# Nanobody changes at the helical face of a Pricia receiver domain

The surface covered by this nanobody (VHH) was largely helical, with many glutamates around a few nonpolar side chains. It belongs to a response regulator receiver domain-containing protein from Pricia. All structures and binding effects described here were computed, and none was measured.

Target sequence: MKYDLIYLVDDFDVVNFLHRILLRKLGLEERAKVFTNPEKALEDIQAHGGEDLRILILLDINMPEMSGFEFLEHMMVGTFSQNIDVIIVTSSVSESDMGLAKEYPRFVRDFVTKPLQINRLRDITKSVDGIEKSNLP

Starting nanobody: QVQLQESGGGLVQPGGSLRLSCAASGDVFSIRSVGWYRQSPGKQRELVATITSRGSTFHVYSVKGRFTISRENAKNAWYLQMNSLKPEDTGVYYCHAFLRGGRTSWGQGTQVTVSS

Modelled complex:
């Protein structure tokens, strides 16, 4: 298992619930933290800033008051942990959204459409010995 | 290239107020978002507040309700209004910008001292 904490950030409770079900099927539900308010998620993540944790964020784009891209802007300019990987999970994929996602390479690892598939989540959370995104021989 | 210059620091008594300013020059249209950081003596630089290109704000818990980050687009300037200041707010305050293309830029810092 690669991540100590898995943040589920989507303003719709039903989406967060479905993602929790996927995590439960993978034996990872106890690592999940659920937020419908992205500001509360940022506060919780910032509170862990002194800890050596690996964090995954499943992040919706279209949220009222603070979009997923604004969430990423706060993270890029803030002192959030370098051990954070973000998967953008959204209702549709547009070329403009995909282009904008590339502006956050420090955090964003993938851009996927809803519904999130269990095999995709398994691959994201899978721990492989000595293999990271850029270290694979 | 973007240059950031902080101002507005100084010595203030506990319970007092200060307003910090961050002025940007150079390629200012590349700036996406701005944050304020502070560094207390003997500690690492820590986040205080951030503001996005669309005006969304975030404040860390220790300053929430006392500090307010804001932006004045016409002047390419960002502000940190600091009220109800405490001795633990003492430190050097830095402006930090996230730029188009994934780069960041830091200002030189301004000293804030809260002492009775």
């Amino acid at each position: 298992m690669k991540y100590d904490l898995i943040y589920l950030v989507d303003d719709f409770d039903v989406v967060n619930f479905l993602h929790r079900i996927l995590l439960r099927k993978l034996g990872l539900e106890e690592r999940a933290k659920v937020f419908t308010n992205p500001e509360k998620a940022l506060e919780d993540i910032q509170a862990h800033g002194g800890e050596d944790l690996r964090i995954l964020i499943l992040l919706d784009i279209n949220m009222p008051e603070m979009s997923g891209f604004e969430f990423l802007e706060h993270m890029m300019v803030g002192t959030f942990s370098q051990n954070i990987d973000v998967i953008i999970v959204t209702s549709s994929v547009s070329e403009s959204d995909m282009g904008l996602a590339k502006e956050y390479p420090r955090f964003v690892r993938d851009f996927v459409t809803k519904p999130l598939q269990i095999n995709r989540l398994r691959d994201i959370t899978k721990s492989v010995d000595g293999i990271e995104k850029s270290n694979l021989p | 290239q973007v240059q950031l210059q902080e101002s507005g620091g100084g010595l203030v008594q506990p319970g007092g107020s200060l307003r910090l300013s961050c002025a940007a020059s150079g390629d200012v249209f590349s700036i996406r978002s701005v944050g304020w950081y502070r560094q207390s003596p003997g500690k690492q630089r820590e986040l205080v507040a951030t503001i996005t290109s669309r005006g969304s704000t975030f404040h860390v818990y220790s300053v929430k309700g006392r500090f307010t980050i804001s932006r004045e687009n016409a002047k390419n300037a960002w502000y940190l209004q600091m009220n109800s200041l405490k001795p633990e707010d003492t430190g050097v305050y830095y402006c930090h910008a996230f730029l188009r293309g994934g780069r960041t830029s830091w200002g030189q810092g301004t000293q804030v001292t809260v002492s009775s």

Residues are numbered sequentially along each chain, without an antibody numbering scheme. The site centred on the target helix bearing Glu70, Glu73, His74, Met76 and Val77, flanked by Glu39 to Gln46 and by Glu103 and Tyr104. Each candidate was compared with the baseline, the best design up to that point.

## CDR contacts along the central helix

The first candidate, S33R/R54Q, greatly underperformed the starting design in silico. No reliable binding arrangement emerged. Binder Ser33 in CDR1 had only grazed target Glu73 and Val77, while Arg54 in CDR2 lay against target Glu70. Arginine may have been too large for position 33 despite the nearby acid, although losing the charge at 54 could also have mattered.

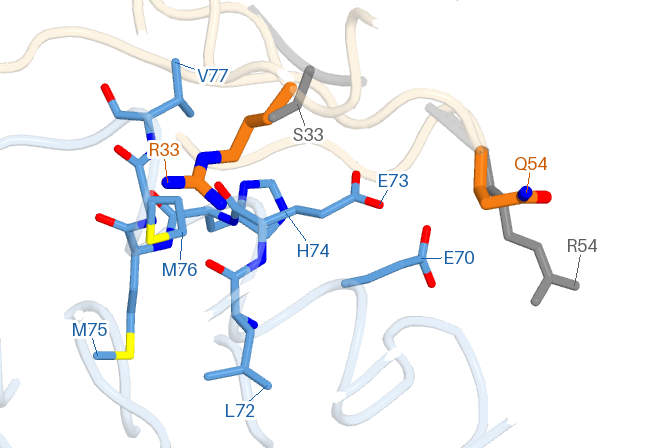
S33R/R54Q overlaid on the baseline pose near target Glu70, Glu73 and Val77, with old side chains gray, new ones orange and target residues blue. Only one of the repeated predictions is pictured each time, with dashes for its possible hydrogen bonds; the text follows the consensus of the predictions, so the two can differ.

With R32Y/T50K/S53T/S56L, the modelled interface deteriorated severely. The binder's Arg32 had formed salt bridges with target Glu73 and Glu103, its Ser53 had hydrogen-bonded to Glu73, and its Thr50 and Ser56 to His74. Disturbing so much of this polar network at once plausibly explains why the candidate could not be placed with confidence.

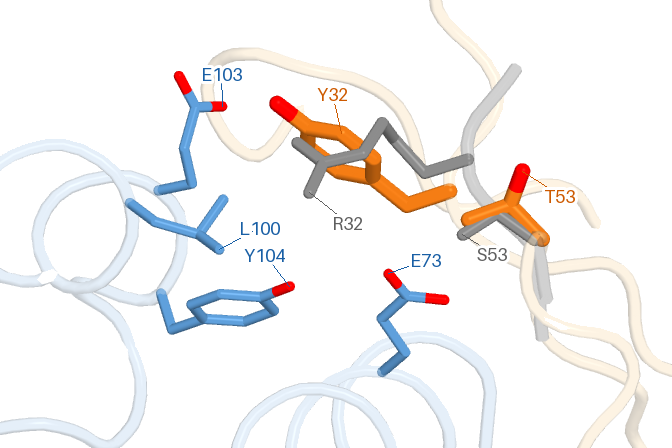
R32Y and S53T on the baseline pose, beside target Glu73, Glu103 and Tyr104.

S33A/S56G/F98Y/G101S was predicted to be neutral and was not retained. Binder Ala33 settled against target Val77, and framework Tyr37 gained a hydrogen bond to target Thr79. However, the binder's Gly56 lacked serine's bond to His74, Tyr98 lost phenylalanine's contact with Tyr104, and Ser101 lost the backbone bond to Glu103. Gains and losses may have cancelled.

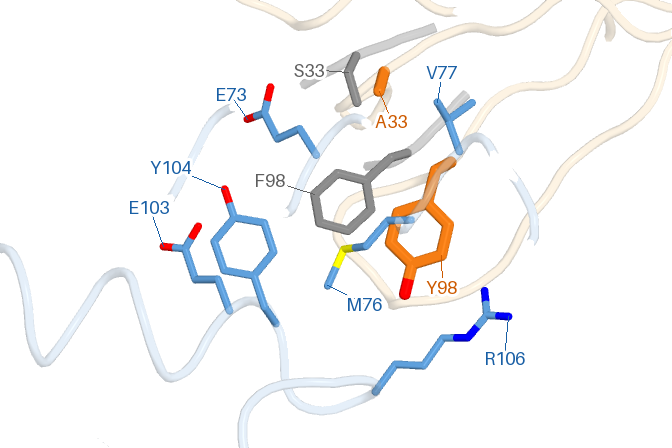
F98Y and S33A with target Met76, Val77 and Tyr104.

S33D/V34I/G35D/S53R made the modelled interaction much weaker. The complex was too uncertain for contacts to be assigned. Binder positions 33 to 35 had all bordered target Val77, so the aspartates probably brought charge to a nonpolar spot on an already acidic helix. The binder's Ser53, a hydrogen-bond partner of target Glu73, was also replaced.

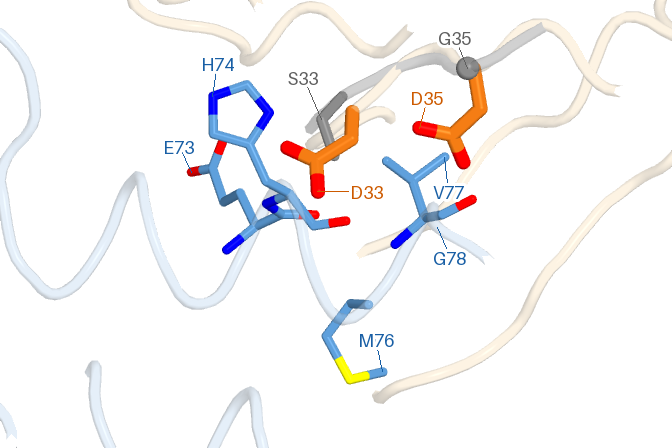
S33D and G35D on the baseline pose, near target Glu73 and Val77.

For S33A/V34M, the modelled interaction became stronger, and this candidate became the baseline. Binder Ala33 rested against target Val77, which serine had only brushed, while Met34 remained as peripheral as valine. The binder's Tyr37 again gained its bond to target Thr79, though Ser53 lost its bonds to Glu73. A small nonpolar side chain is a reasonable partner for valine, but neither change was tested alone.

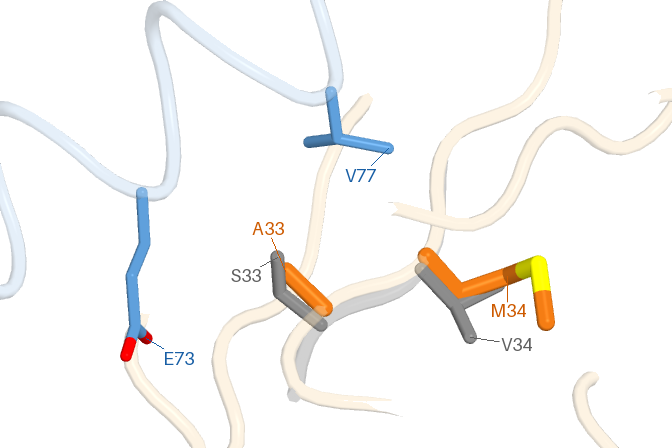
S33A/V34M beside target Glu73 and Val77.

R32H/T50E/T57D/F98L was predicted to be strongly deleterious. It yielded no dependable model of the complex. Binder Thr50 had hydrogen-bonded to target His74 and touched Val77, and Thr57 had skirted Glu39 and His74. Adding acids there while removing the charge of binder Arg32 probably suited this glutamate-rich face poorly.

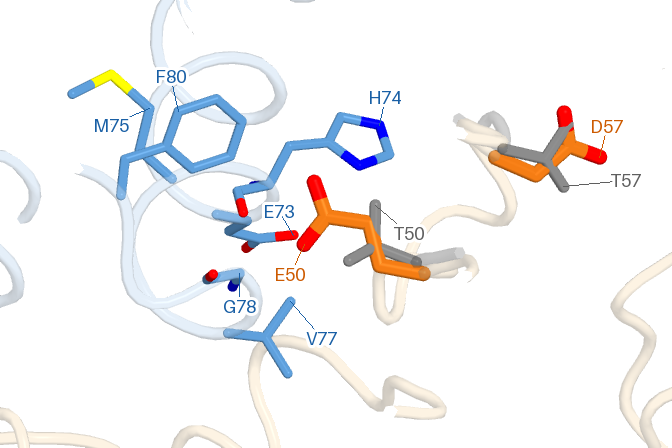
T50E and T57D on the baseline pose, near target Glu73, His74 and Val77.

## The flanks of the site

F58I/F98L left the modelled interaction about as strong as before, and the baseline stood. At binder position 58 in CDR2, isoleucine kept phenylalanine's contacts with target Leu42 and His74 but exchanged Glu43 and Gln46 for Glu39 and Met66. In CDR3, Leu98 kept target Met76 and Val77 and traded Tyr104 for Glu73. Binder Ser53 recovered its bonds to Glu73, whereas the salt bridges from binder Arg32 to Glu73 and from Lys64 to Glu39 disappeared.

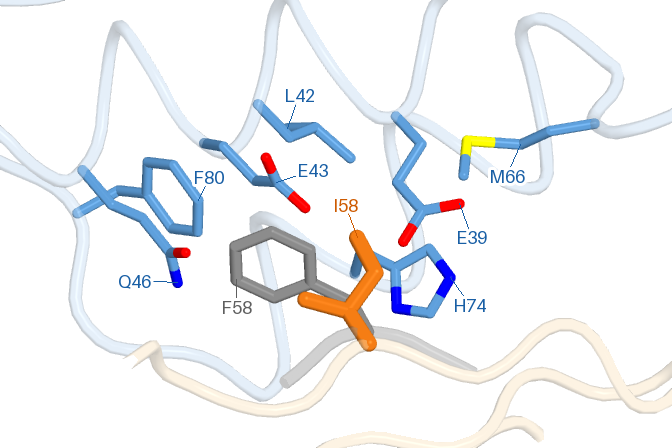
F58I among target Glu39, Leu42, Glu43, Met66 and His74.

The single change R32L was predicted to be neutral and was not carried forward. Binder Arg32 had paired with target Glu73 and Glu103 and hydrogen-bonded to Tyr104, whereas leucine made only marginal contact with Glu73. These conspicuous interactions therefore seemed to add little net benefit, perhaps because exposed charges interact almost as well with water.

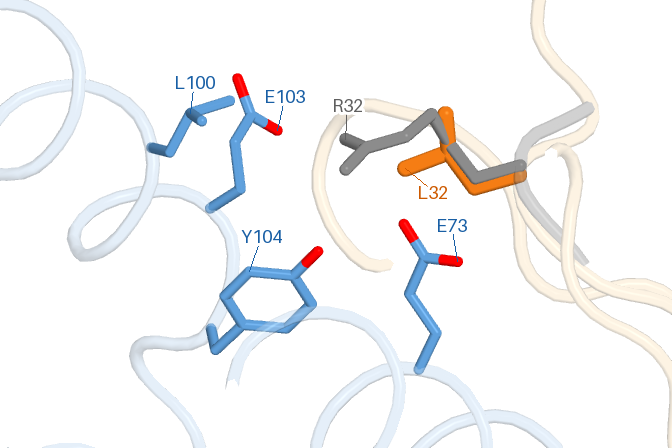
R32L beside target Glu73, Glu103 and Tyr104.

## Around target Val77

A33V/M34V underperformed the baseline in silico. Binder Val33 reached target Glu73 as well as Val77, and Val34 made no persistent contact. Binder Lys64 gained contact with target Glu43, but Tyr37 lost its packing against Gly78 and its hydrogen bonds to Thr79. Since position 34 merely reverted to its original residue, the branched valine at 33 was the likelier cause, possibly shifting the framework away from the helix end.

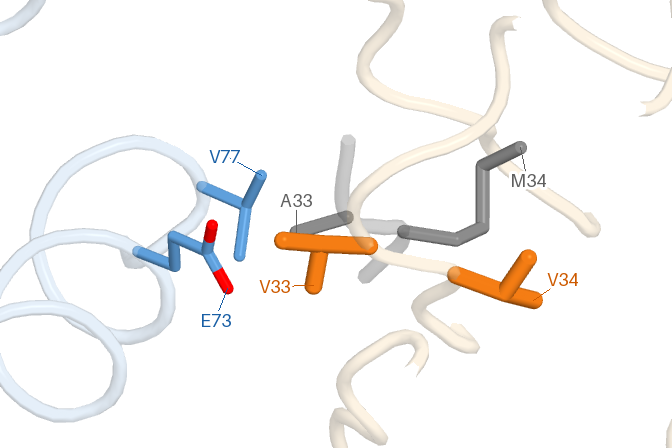
A33V/M34V near target Glu73 and Val77.

With F98L alone, the modelled interface improved, and the change entered the baseline. Binder Leu98 kept phenylalanine's contacts with target Met76 and Val77 and gave up Tyr104. The contacts do not explain the gain, though leucine may fit this aliphatic patch better than a rigid ring. The result also implied that F58I had offset this benefit when the two were combined.

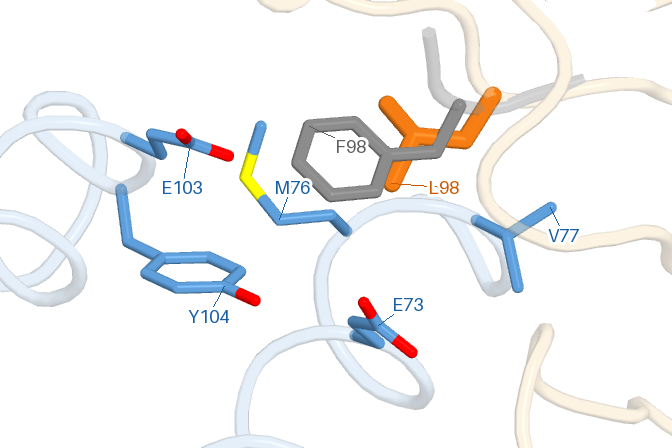
F98L with target Met76, Val77 and Tyr104.

The modelled interaction was far weaker for F29S/A33T/T52N/L98R. No credible complex was obtained. Binder Ala33 and Leu98 had both lain against target Val77, so a branched polar residue and a charged one probably spoiled that patch. The binder's Thr52, hydrogen-bonded to target Glu70, was replaced too, as was Phe29, which had no stable contact.

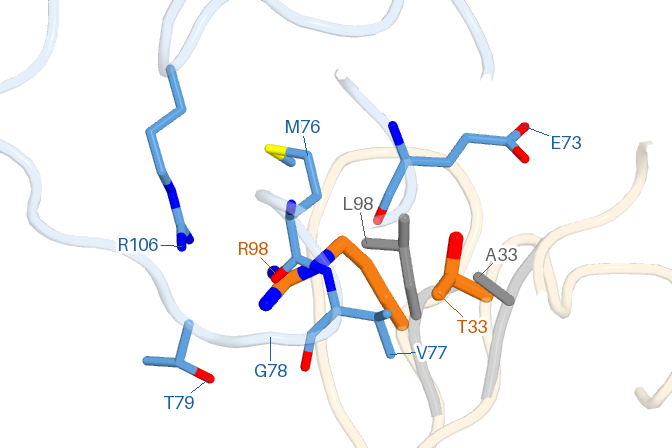
L98R and A33T on the baseline pose, near target Met76 and Val77.

## CDR2 and its neighbours near target His74

T50Y/S53A/S56R/A97L underperformed in silico by a wide margin. Its position on the target was unresolved. Binder Thr50 and Ser56 had both hydrogen-bonded to target His74, and much larger residues probably could not fit there. Binder Ser53 had no lasting contact in this baseline, and Ala97 only bordered target Val77.

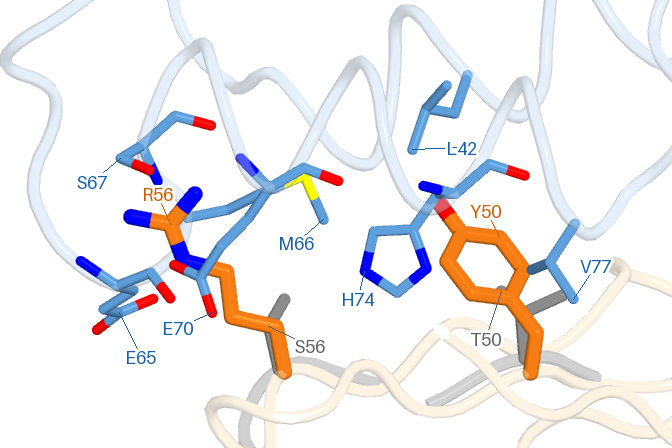
S56R and T50Y on the baseline pose, around target Glu70, His74 and Val77.

M34V/T57L/G101S/R103G was predicted to be beneficial and became the baseline. Binder Val34 still only grazed target Val77, Leu57 stayed at the fringe of Met66 and His74, and binder positions 101 and 103 had no consistent contact before or after. Elsewhere, the binder's Arg32 gained packing with Tyr104, Ala33 reached Glu73, and Ser53 regained a backbone bond to Glu73, while Thr52 lost its bond to Glu70. The effect may have been indirect and could not be assigned to one change.

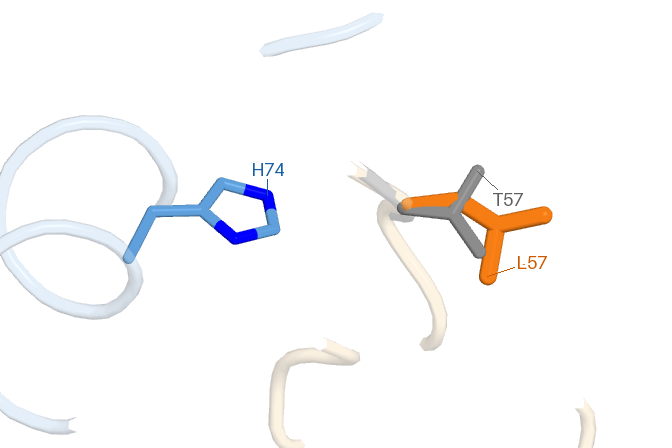
T57L beside target His74.

R32N/G35M/R54Y/L57Q caused the modelled interface to deteriorate sharply. The binding geometry was left uncertain. Binder Arg32 lost its charge, but leucine had been tolerated there, so that alone seemed an insufficient explanation. The binder's Arg54 and Leu57 had been peripheral, near target Glu70 and His74 respectively. Methionine in place of binder Gly35 may have crowded target Val77.

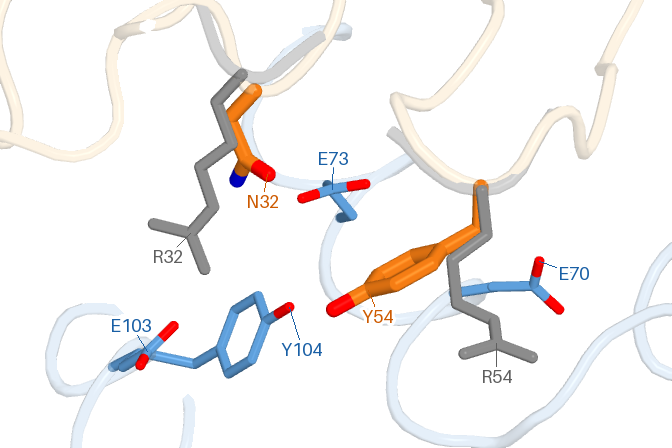
R32N and R54Y on the baseline pose, near target Glu70, Glu73, Glu103 and Tyr104.

R54I/S56D was predicted to be highly deleterious. The candidate had no well-defined placement. Binder Ser56 had touched target Glu70 and hydrogen-bonded to His74, with Arg54 loosely beside Glu70. Removing a positive charge and adding a negative one next to that glutamate probably created repulsion.

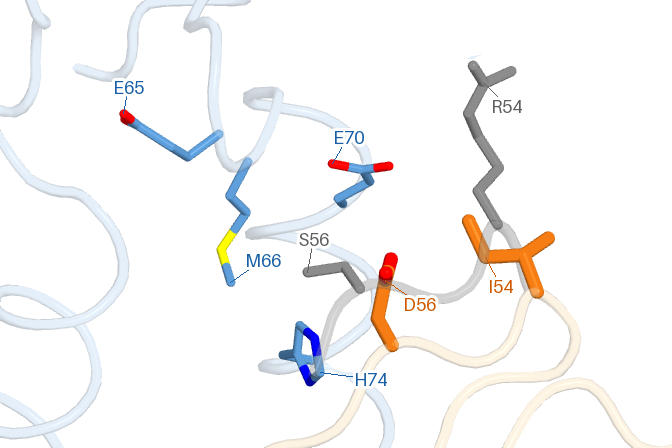
S56D and R54I on the baseline pose, near target Glu70 and His74.

With G35I/L57H, the modelled interaction became far weaker. Again the complex could not be modelled reliably. Binder Gly35 had lain just within reach of target Val77, and Leu57 at the edge of Met66 and His74. Every candidate that put a side chain at position 35 fared badly in silico, suggesting little room there, although each carried other changes.

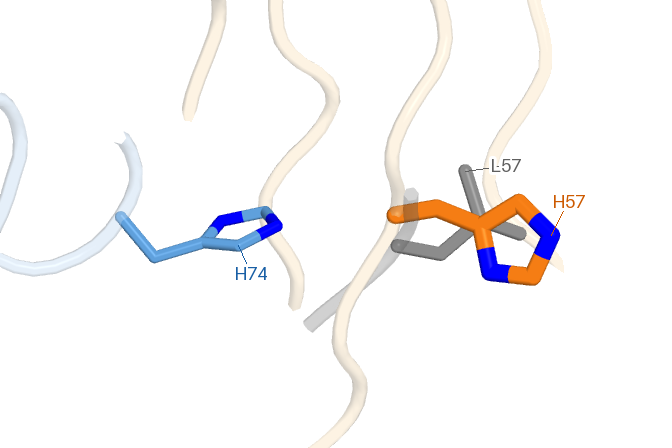
L57H on the baseline pose, beside target His74.

## The interface as a whole

The best design carried S33A/T57L/F98L/G101S/R103G, with position 34 restored to valine. It greatly outperformed the starting nanobody in silico, and its interface was predicted with confidence.

Final nanobody: QVQLQESGGGLVQPGGSLRLSCAASGDVFSIRAVGWYRQSPGKQRELVATITSRGSLFHVYSVKGRFTISRENAKNAWYLQMNSLKPEDTGVYYCHALLRSGGTSWGQGTQVTVSS

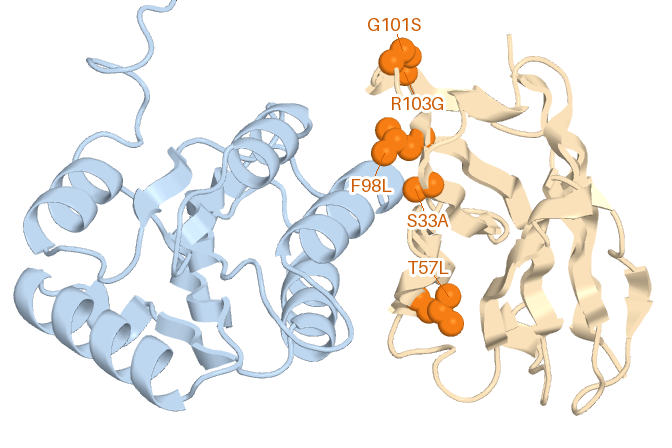
The final complex, with the target pale blue, the binder pale orange and side chains that differ from the start as orange spheres.

The predictions favored compact nonpolar side chains around target Met76 and Val77: alanine at binder position 33, leucine at 98 and the original glycine at 35. Along target Glu70, Glu73 and His74, they favored keeping the binder's small hydroxyl-bearing residues, Thr50, Thr52, Ser53 and Ser56.

At the helix end, binder Tyr37 and His96 hydrogen-bonded to the target backbone, and Leu47 covered Gly78. On the flank, binder Phe58 lay over target Leu42 and His74, and Lys64 paired with Glu39 and Glu43, though neither Lys64 nor those helix-end residues were varied. Binder Arg32 complemented target Glu73 and Glu103 but could be replaced by leucine at no clear predicted cost.

The predictions disfavored new acids facing this acidic surface, added bulk at binder positions 33, 35, 50 and 56, and charge beside target Val77. Most of that evidence came from combined changes, so it applies more firmly to these patterns than to any single substitution.